Q: Which surface of the target, a bacterial helix-turn-helix type 11 domain-containing protein, does this nanobody cover?

Target: MTRRSQRAFFRKIYLAWLIDNGRHNLRTLQEKTGMPRRTLQDSLKDLEDIGIRCIFEQSNGERNNCGLYRVMDWGPIRRSWVRSNLLLLKEELEQ

Starting nanobody: QVQLVESGGGLVQAGGSLKVSCAASGRDIGDYRFAWFRQAPGKEREFVSGITTVRLTHYADSVKGRFTISRDNTKNTVSLQMDSLKPEDTAVYYCAAIEAIFLDIRDPDNYDYWGQGTQVTVSS

The predicted pose of the binder on its target:
Amino acid sequence: MTRRSQRAFFRKIYLAWLIDNGRHNLRTLQEKTGMPRRTLQDSLKDLEDIGIRCIFEQSNGERNNCGLYRVMDWGPIRRSWVRSNLLLLKEELEQ
Amino acid sequence: QVQLVESGGGLVQAGGSLKVSCAASGRDIGDYRFAWFRQAPGKEREFVSGITTVRLTHYADSVKGRFTISRDNTKNTVSLQMDSLKPEDTAVYYCAAIEAIFLDIRDPDNYDYWGQGTQVTVSS
């Protein structure tokens, strides 16, 4: 796995971690990550490629596009491994 | 959302030391990366030092070995200890904060929050 591919994978893992451990919509994820909107949307769709099921959960009764992302299934990714390695992920991802 | 106030600037002789501090206020300050930038008259603002949420540090080549950045997440302060000061270190020093984890800490265009700056003057 190349260094660039590893960072792309770690970005997806960290993105899922943010969603699972906070209250996030697209705007707040852009603020936390700095990813351009289209890149972020693509990354959210690509979580399925690594087996993570993530949905956008609309707020009940809301008509103004309020809602939050939610991780429904981590798939083959062990959540405990991600928690135990957050320091390593941040070290690789923070420039 | 985040307010930054620098302090500790002043006049110091070449070879001396000075510590500048940045007080940060707002929500979730521990989730922010911080940097010091400086700007001398007639020059562009330049990166001096940065510190990440996991205390990984970065330094411009011109200050490596002389400057030390640190952060205290209980007091929400970021400090820059400046040793072996030279006249070319004379500048307004700015504290800046960025929430976005994937952006380059060295690029001033990536920073959302800036302090007003503190003057550091190093006399010959």

A: It covers helical residues around R11 and Y14, the stretch from E31 to M35 where a helix gives way to a loop, and the C-terminal region from L87 to Q95. Numbering is sequential along each chain, without an antibody scheme. All structures and binding outcomes here are computed, not measured.

Q: What do the nanobody changes L56I, A100S and D104N do in round one?

A: L56 in CDR2 grazes target E91; in CDR3, A100 skims target E31 through G34 and D104 brushes Q95. The variant ranks far lower. I56 rests against E91 and S100 hydrogen-bonds to the target's T33 backbone, but binder I101 and F102 lose their backbone bonds to target K32 and T33. That lost pairing probably outweighs the gains.

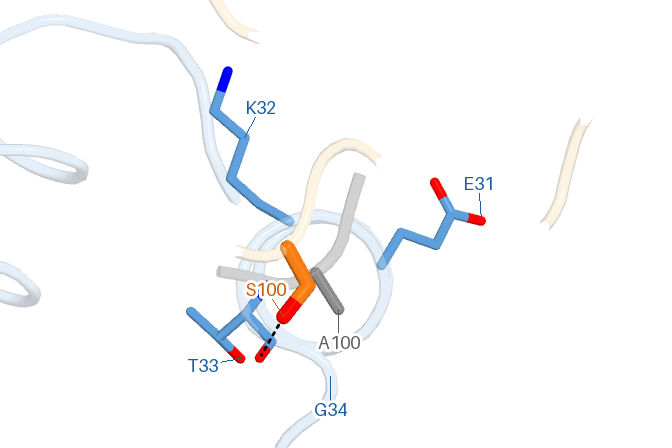
A100S beside target E31 to G34, with the old side chain gray, the new one orange and target residues blue. Dashes in these pictures mark polar contacts in a single prediction; only those that persist from model to model count as bonds in the text.

Q: What about D104P alone?

A: D104 has only its faint contact with target Q95. The change is predicted to improve binding and enters the running best. Proline touches Q95 just as lightly, so contacts don't explain the gain; it may stiffen CDR3 or remove an unhelpful charge.

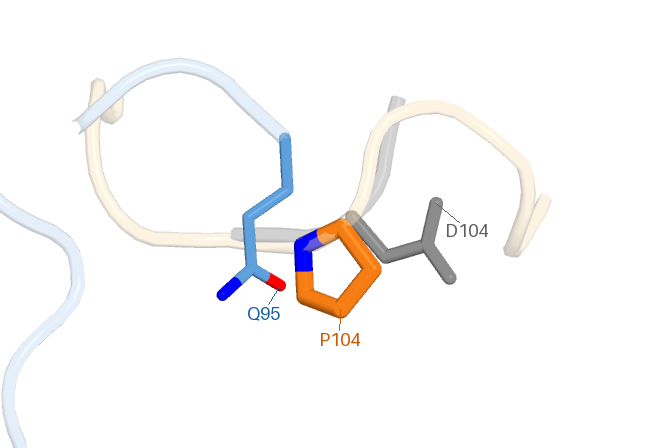
D104P near target Q95.

Q: How do D31E, E99L and I101V fare?

A: Binder D31, in CDR1, and E99 form salt bridges with target K32. I101 lies against target Y14 and E94 and pairs with the K32 backbone. The calculation favors the variant, and all three changes carry forward. Binder E31 keeps its bridge, L99 leans on target E31 and K32, and V101 touches Y14, K32 and L93 with its backbone bond intact, though binder T52 loses a hydrogen bond to E94. Removing an acid near the target's E31 may help, but no change is isolated.

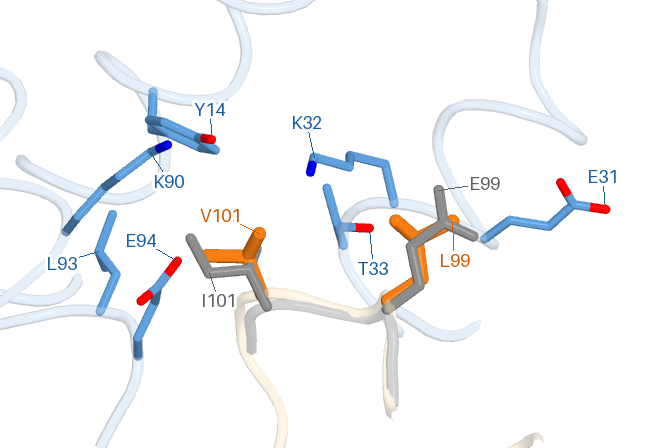
I101V and E99L among target Y14, E31, K32, L93 and E94.

Q: And R33K, H58Y and L103K?

A: Binder R33 lies against target E94 and hydrogen-bonds to its backbone, H58 grazes Q95, and L103 rests on G34. This set ranks lower than the running best. Both lysines keep the old contacts, Y58 settles against Q95 and binder T52 regains its E94 bond, but binder F102 loses a backbone bond to target R11. The cause is unclear from this round.

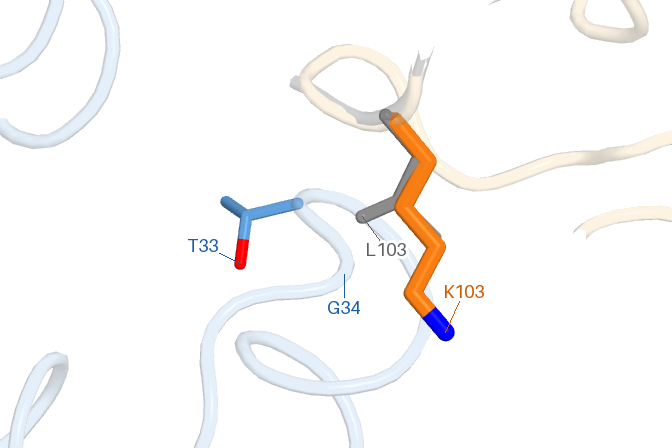
L103K beside target T33 and G34.

Q: What happens with V54T, F102L and P104S?

A: Binder V54 touches target L87 and K90, and P104 brushes Q95. F102 nestles among target R11, Y14, T33, M35 and L93, with backbone bonds to R11 and T33. The changes are predicted to impair binding. T54 trades K90 for E91, S104 still brushes Q95, and L102 loses Y14 and the R11 bond. Poorer filling of that pocket may contribute.

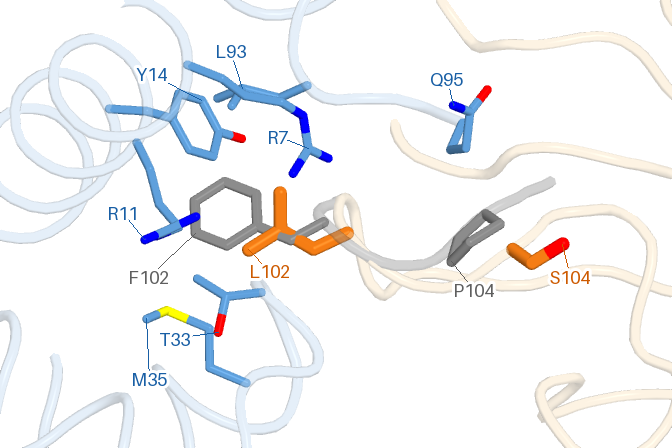
F102L and P104S with target R11, Y14, T33, M35, L93 and Q95.

Q: Suppose the binder takes E31D, R33S and A100E?

A: Its E31 bridges to target K32, R33 holds the E94 backbone, and A100 skims target E31 through G34. The calculation strongly disfavors this and finds no reliable binding arrangement. Serine may be too short to reach E94, and E100 would bring a negative charge near the target's E31.

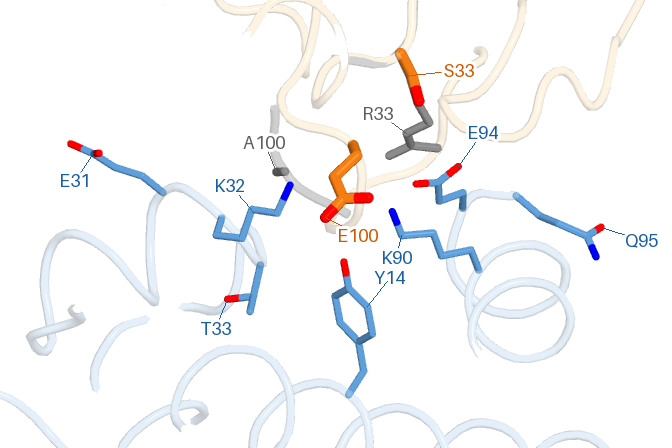
A100E and R33S laid onto the earlier design's pose, near target E31, K32, T33 and E94.

Q: Where do T52E, V54P and L99T lead?

A: Binder T52 rests on target E94, V54 on L87 and K90, and L99 on target E31 and K32. The variant ranks far lower, and its placement is too uncertain to assign contacts. Glutamate could repel E94, while proline could distort CDR2.

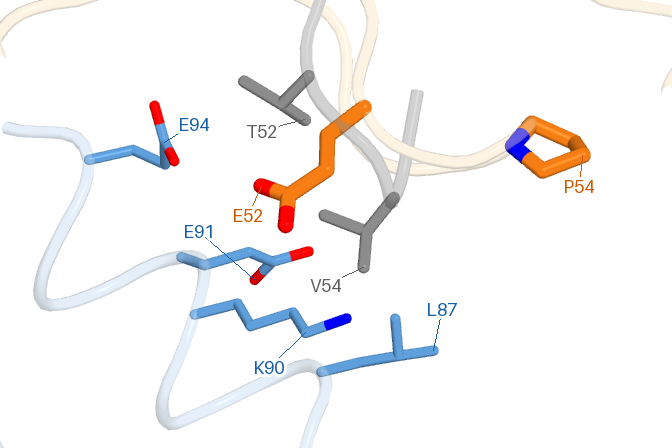
T52E and V54P near target L87, K90, E91 and E94.

Q: What of E31Q, T53D and V54Q in the binder?

A: Its E31 pairs with target K32, T53 hydrogen-bonds to E94 through both backbone and side chain, and V54 meets L87 and K90. Together the changes are predicted to impair binding severely, leaving no dependable model of the complex. Plausible costs are the sacrificed salt bridge and an acid facing E94.

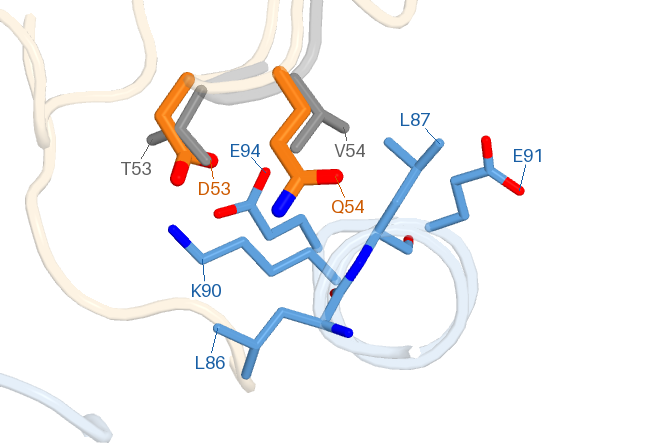
V54Q and T53D laid onto the earlier design's pose, near target L87, K90, E91 and E94.

Q: How does the design take T53N, V54L and F102L?

A: Binder T53 grips target E94, V54 touches L87 and K90, and F102 fills the pocket beside Y14. This combination is heavily disfavored, and the binder cannot be placed with confidence. Altering the E94 grip and the pocket together may weaken both sides of the interface.

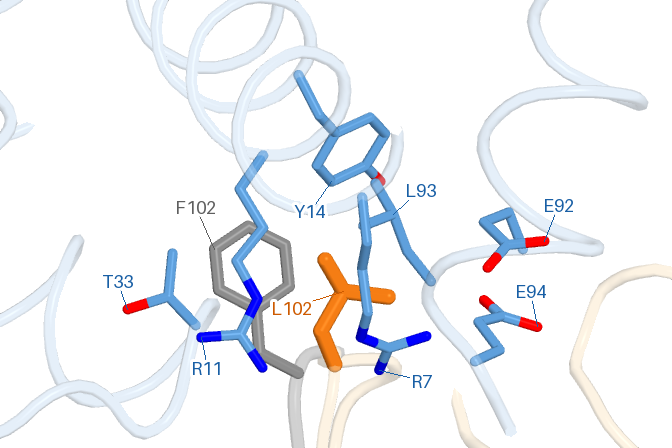
F102L laid onto the earlier design's pose, near target R7, R11, Y14, T33 and L93.

Q: Next come T52K, T53Y and I105N. What follows?

A: Both binder threonines sit against target E94, while I105 lies along Q95 and pairs with its backbone. The result ranks far lower, with no trustworthy pose. Although lysine complements E94 in charge, it and tyrosine may be too bulky here.

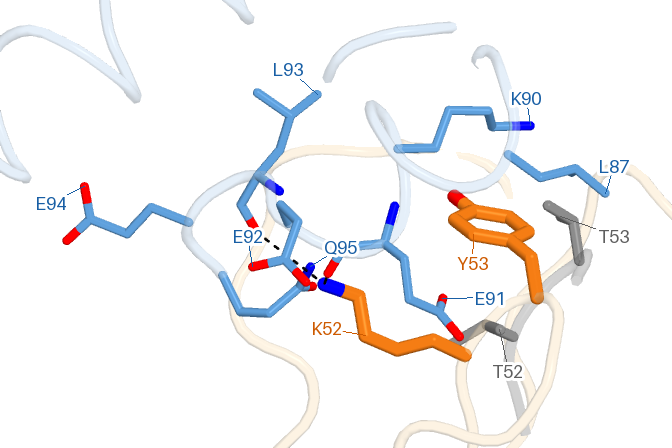
T52K and T53Y near target K90, E91, E94 and Q95.

Q: What does L103K do by itself?

A: Binder L103 rests on target G34. Predicted binding is essentially unchanged, and the running best keeps leucine. Lysine makes the same contact, probably through its hydrocarbon stem, so it seems an unlikely cause of round four's decline.

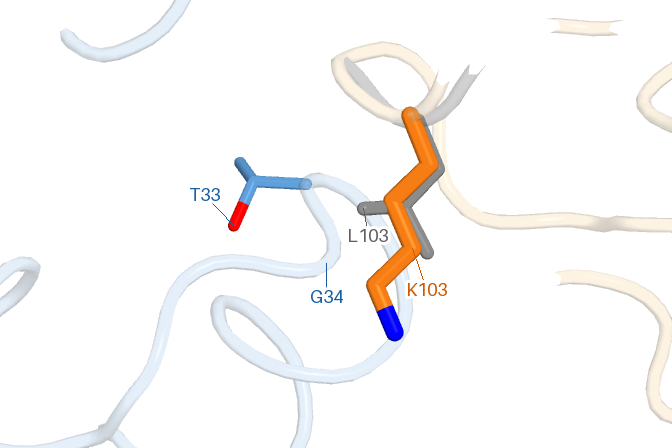
L103K next to target T33 and G34.

Q: And F102L by itself?

A: Binder F102 touches target R11, Y14, T33, M35 and L93. This single change is predicted to impair binding greatly. Leucine loses the Y14 contact and the backbone bond to R11, and a regained bond from binder T52 to E94 does not compensate. The aromatic ring is probably needed to reach Y14, though the contacts don't explain why round five's decline was milder.

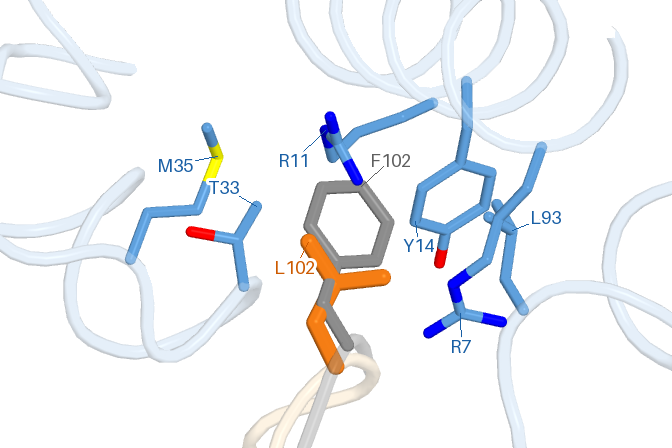
F102L among target R7, R11, Y14, T33, M35 and L93.

Q: How about R33K alone?

A: Binder R33 lies on target E94 and bonds to its backbone. The calculation strongly disfavors lysine. It still touches E94 but loses the bond. CDR2 gains contacts with target K90, E91 and E94, while binder V101 loses L93 and F102 its R11 bond. Arginine's longer, branched tip may seat the loops better. Lysine kept the backbone bond in round four and still ranked lower, so that bond may be only part of the explanation.

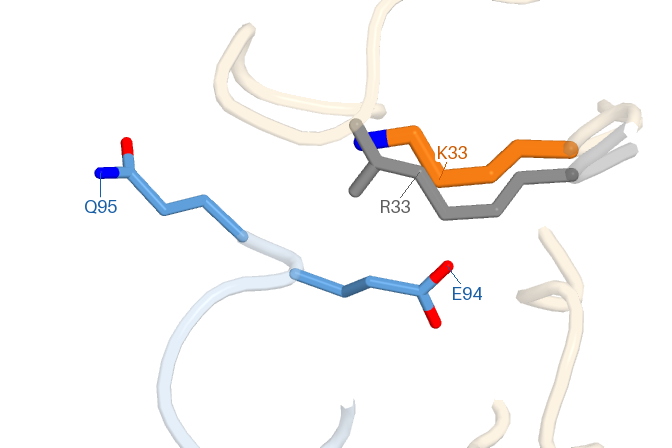
R33K beside target E94 and Q95.

Q: What comes of T52A, A100L and L103I?

A: Binder T52 touches target E94, A100 skims target E31 through G34, and L103 meets G34. The variant falls far below the running best, without a credible docking position. Alanine offers E94 less surface, and leucine at 100 may crowd the target's backbone.

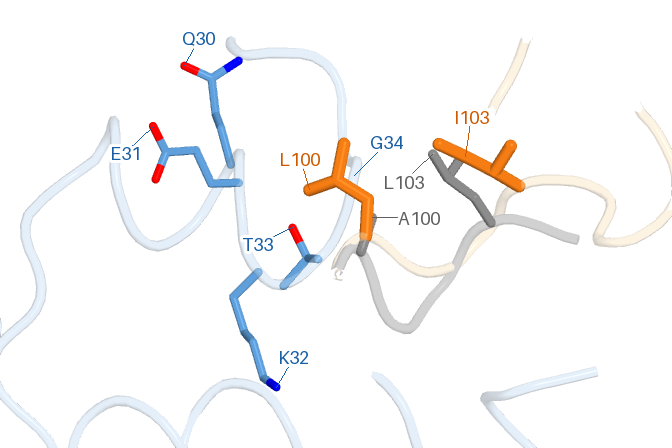
A100L and L103I laid onto the earlier design's pose, near target E31 to G34.

Q: And V54G, A100T and F102L?

A: Binder V54 meets target L87 and K90, A100 lies close to target K32 and T33, and F102 occupies the Y14 pocket. These are predicted to impair binding sharply, and the pose is unreliable. F102L is costly even alone, so the other changes are hard to judge.

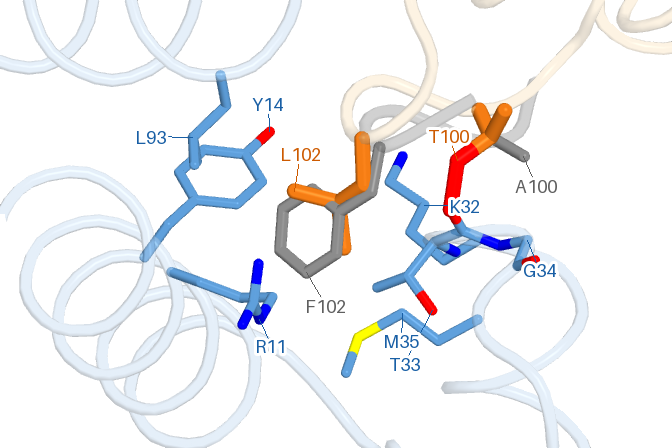
F102L and A100T near target R11, Y14, K32, T33, M35 and L93.

Q: What is predicted for A100F, F102K and P104E?

A: Binder A100 skims target E31 through G34, F102 sits between Y14, M35 and L93, and P104 brushes Q95. The set ranks far lower and yields no convincing complex. Lysine would bring a positive charge into a largely nonpolar pocket beside target R11, and phenylalanine may not fit at 100.

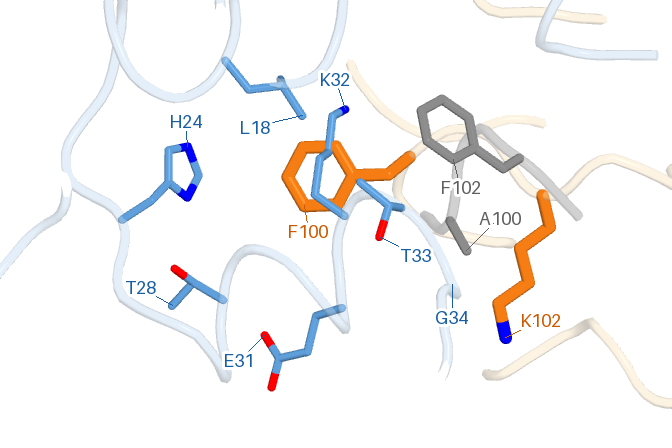
F102K and A100F laid onto the earlier design's pose, near target L18, T28, E31, K32 and T33.

Q: Does Y32F matter?

A: Binder Y32, in CDR1, makes no consistent contact with the target. The variant ranks about level and is not carried forward. Phenylalanine also stays clear of the target, suggesting the hydroxyl contributes little.

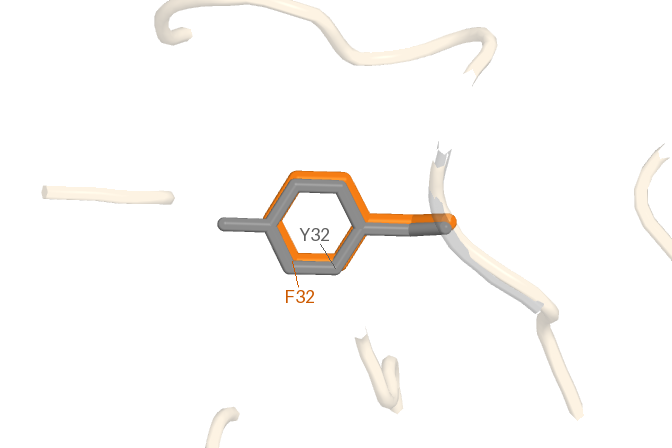
Y32F, with no target residue close enough to draw.

Q: What about H58Y, L99F and D109N?

A: Binder H58 grazes target Q95, L99 leans on target E31 and K32, and D109 in CDR3 has no lasting target contact. The variant ranks higher and becomes the running best. Y58 lies against Q95, F99 covers E31 and K32, and N109 stays off the interface, while binder F102 loses its R11 bond. The larger rings may add useful packing, but the credit cannot be divided.

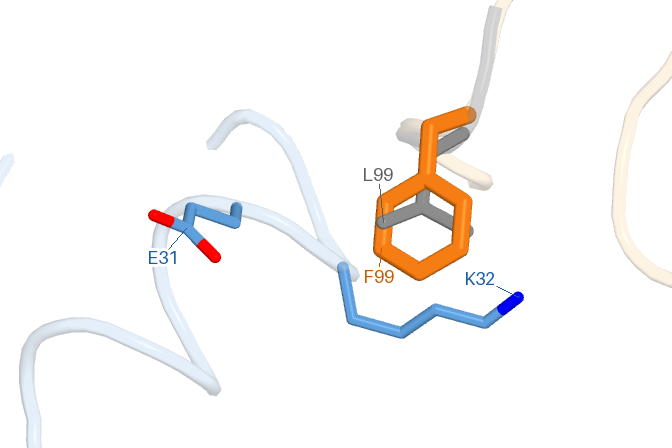
L99F against target E31 and K32.

Q: Which design is best overall?

A: That one, which carries D31E, H58Y, E99F, I101V, D104P and D109N relative to the start. It ranks far higher than the starting nanobody, and its interface is predicted with confidence.

Final nanobody: QVQLVESGGGLVQAGGSLKVSCAASGRDIGEYRFAWFRQAPGKEREFVSGITTVRLTYYADSVKGRFTISRDNTKNTVSLQMDSLKPEDTAVYYCAAIFAVFLPIRDPNNYDYWGQGTQVTVSS

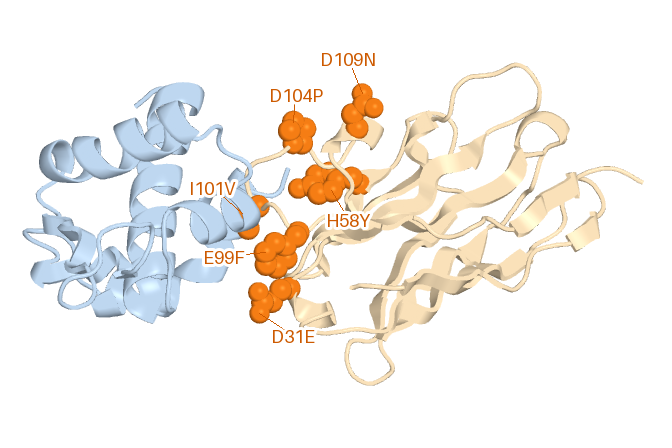
The whole final complex, with the target pale blue, the binder pale orange and side chains that differ from the start as orange spheres.

Q: What does this target want from a binder?

A: The predictions most clearly favor phenylalanine at binder position 102, filling the pocket of target R11, Y14, T33, M35 and L93, and arginine at binder position 33, against E94. Even the conservative replacements leucine and lysine are heavily disfavored. Proline is favored over aspartate at 104, and binder 103 accepts leucine or lysine.

The remaining preferences come from grouped changes and are less certain. The best model pairs the backbones of binder 101, 102 and 105 with target K32, T33 and Q95. It has an acid at binder 31 for target K32, nonpolar residues at 99 and 101, threonines at 52 and 53 around E94, valine at 54 against L87 and K90, and tyrosine at 58 on Q95. The predictions suggest avoiding acids or bulky residues at 52 and 53, anything larger than alanine at 100, and changes that disturb CDR3's backbone pairing with the target.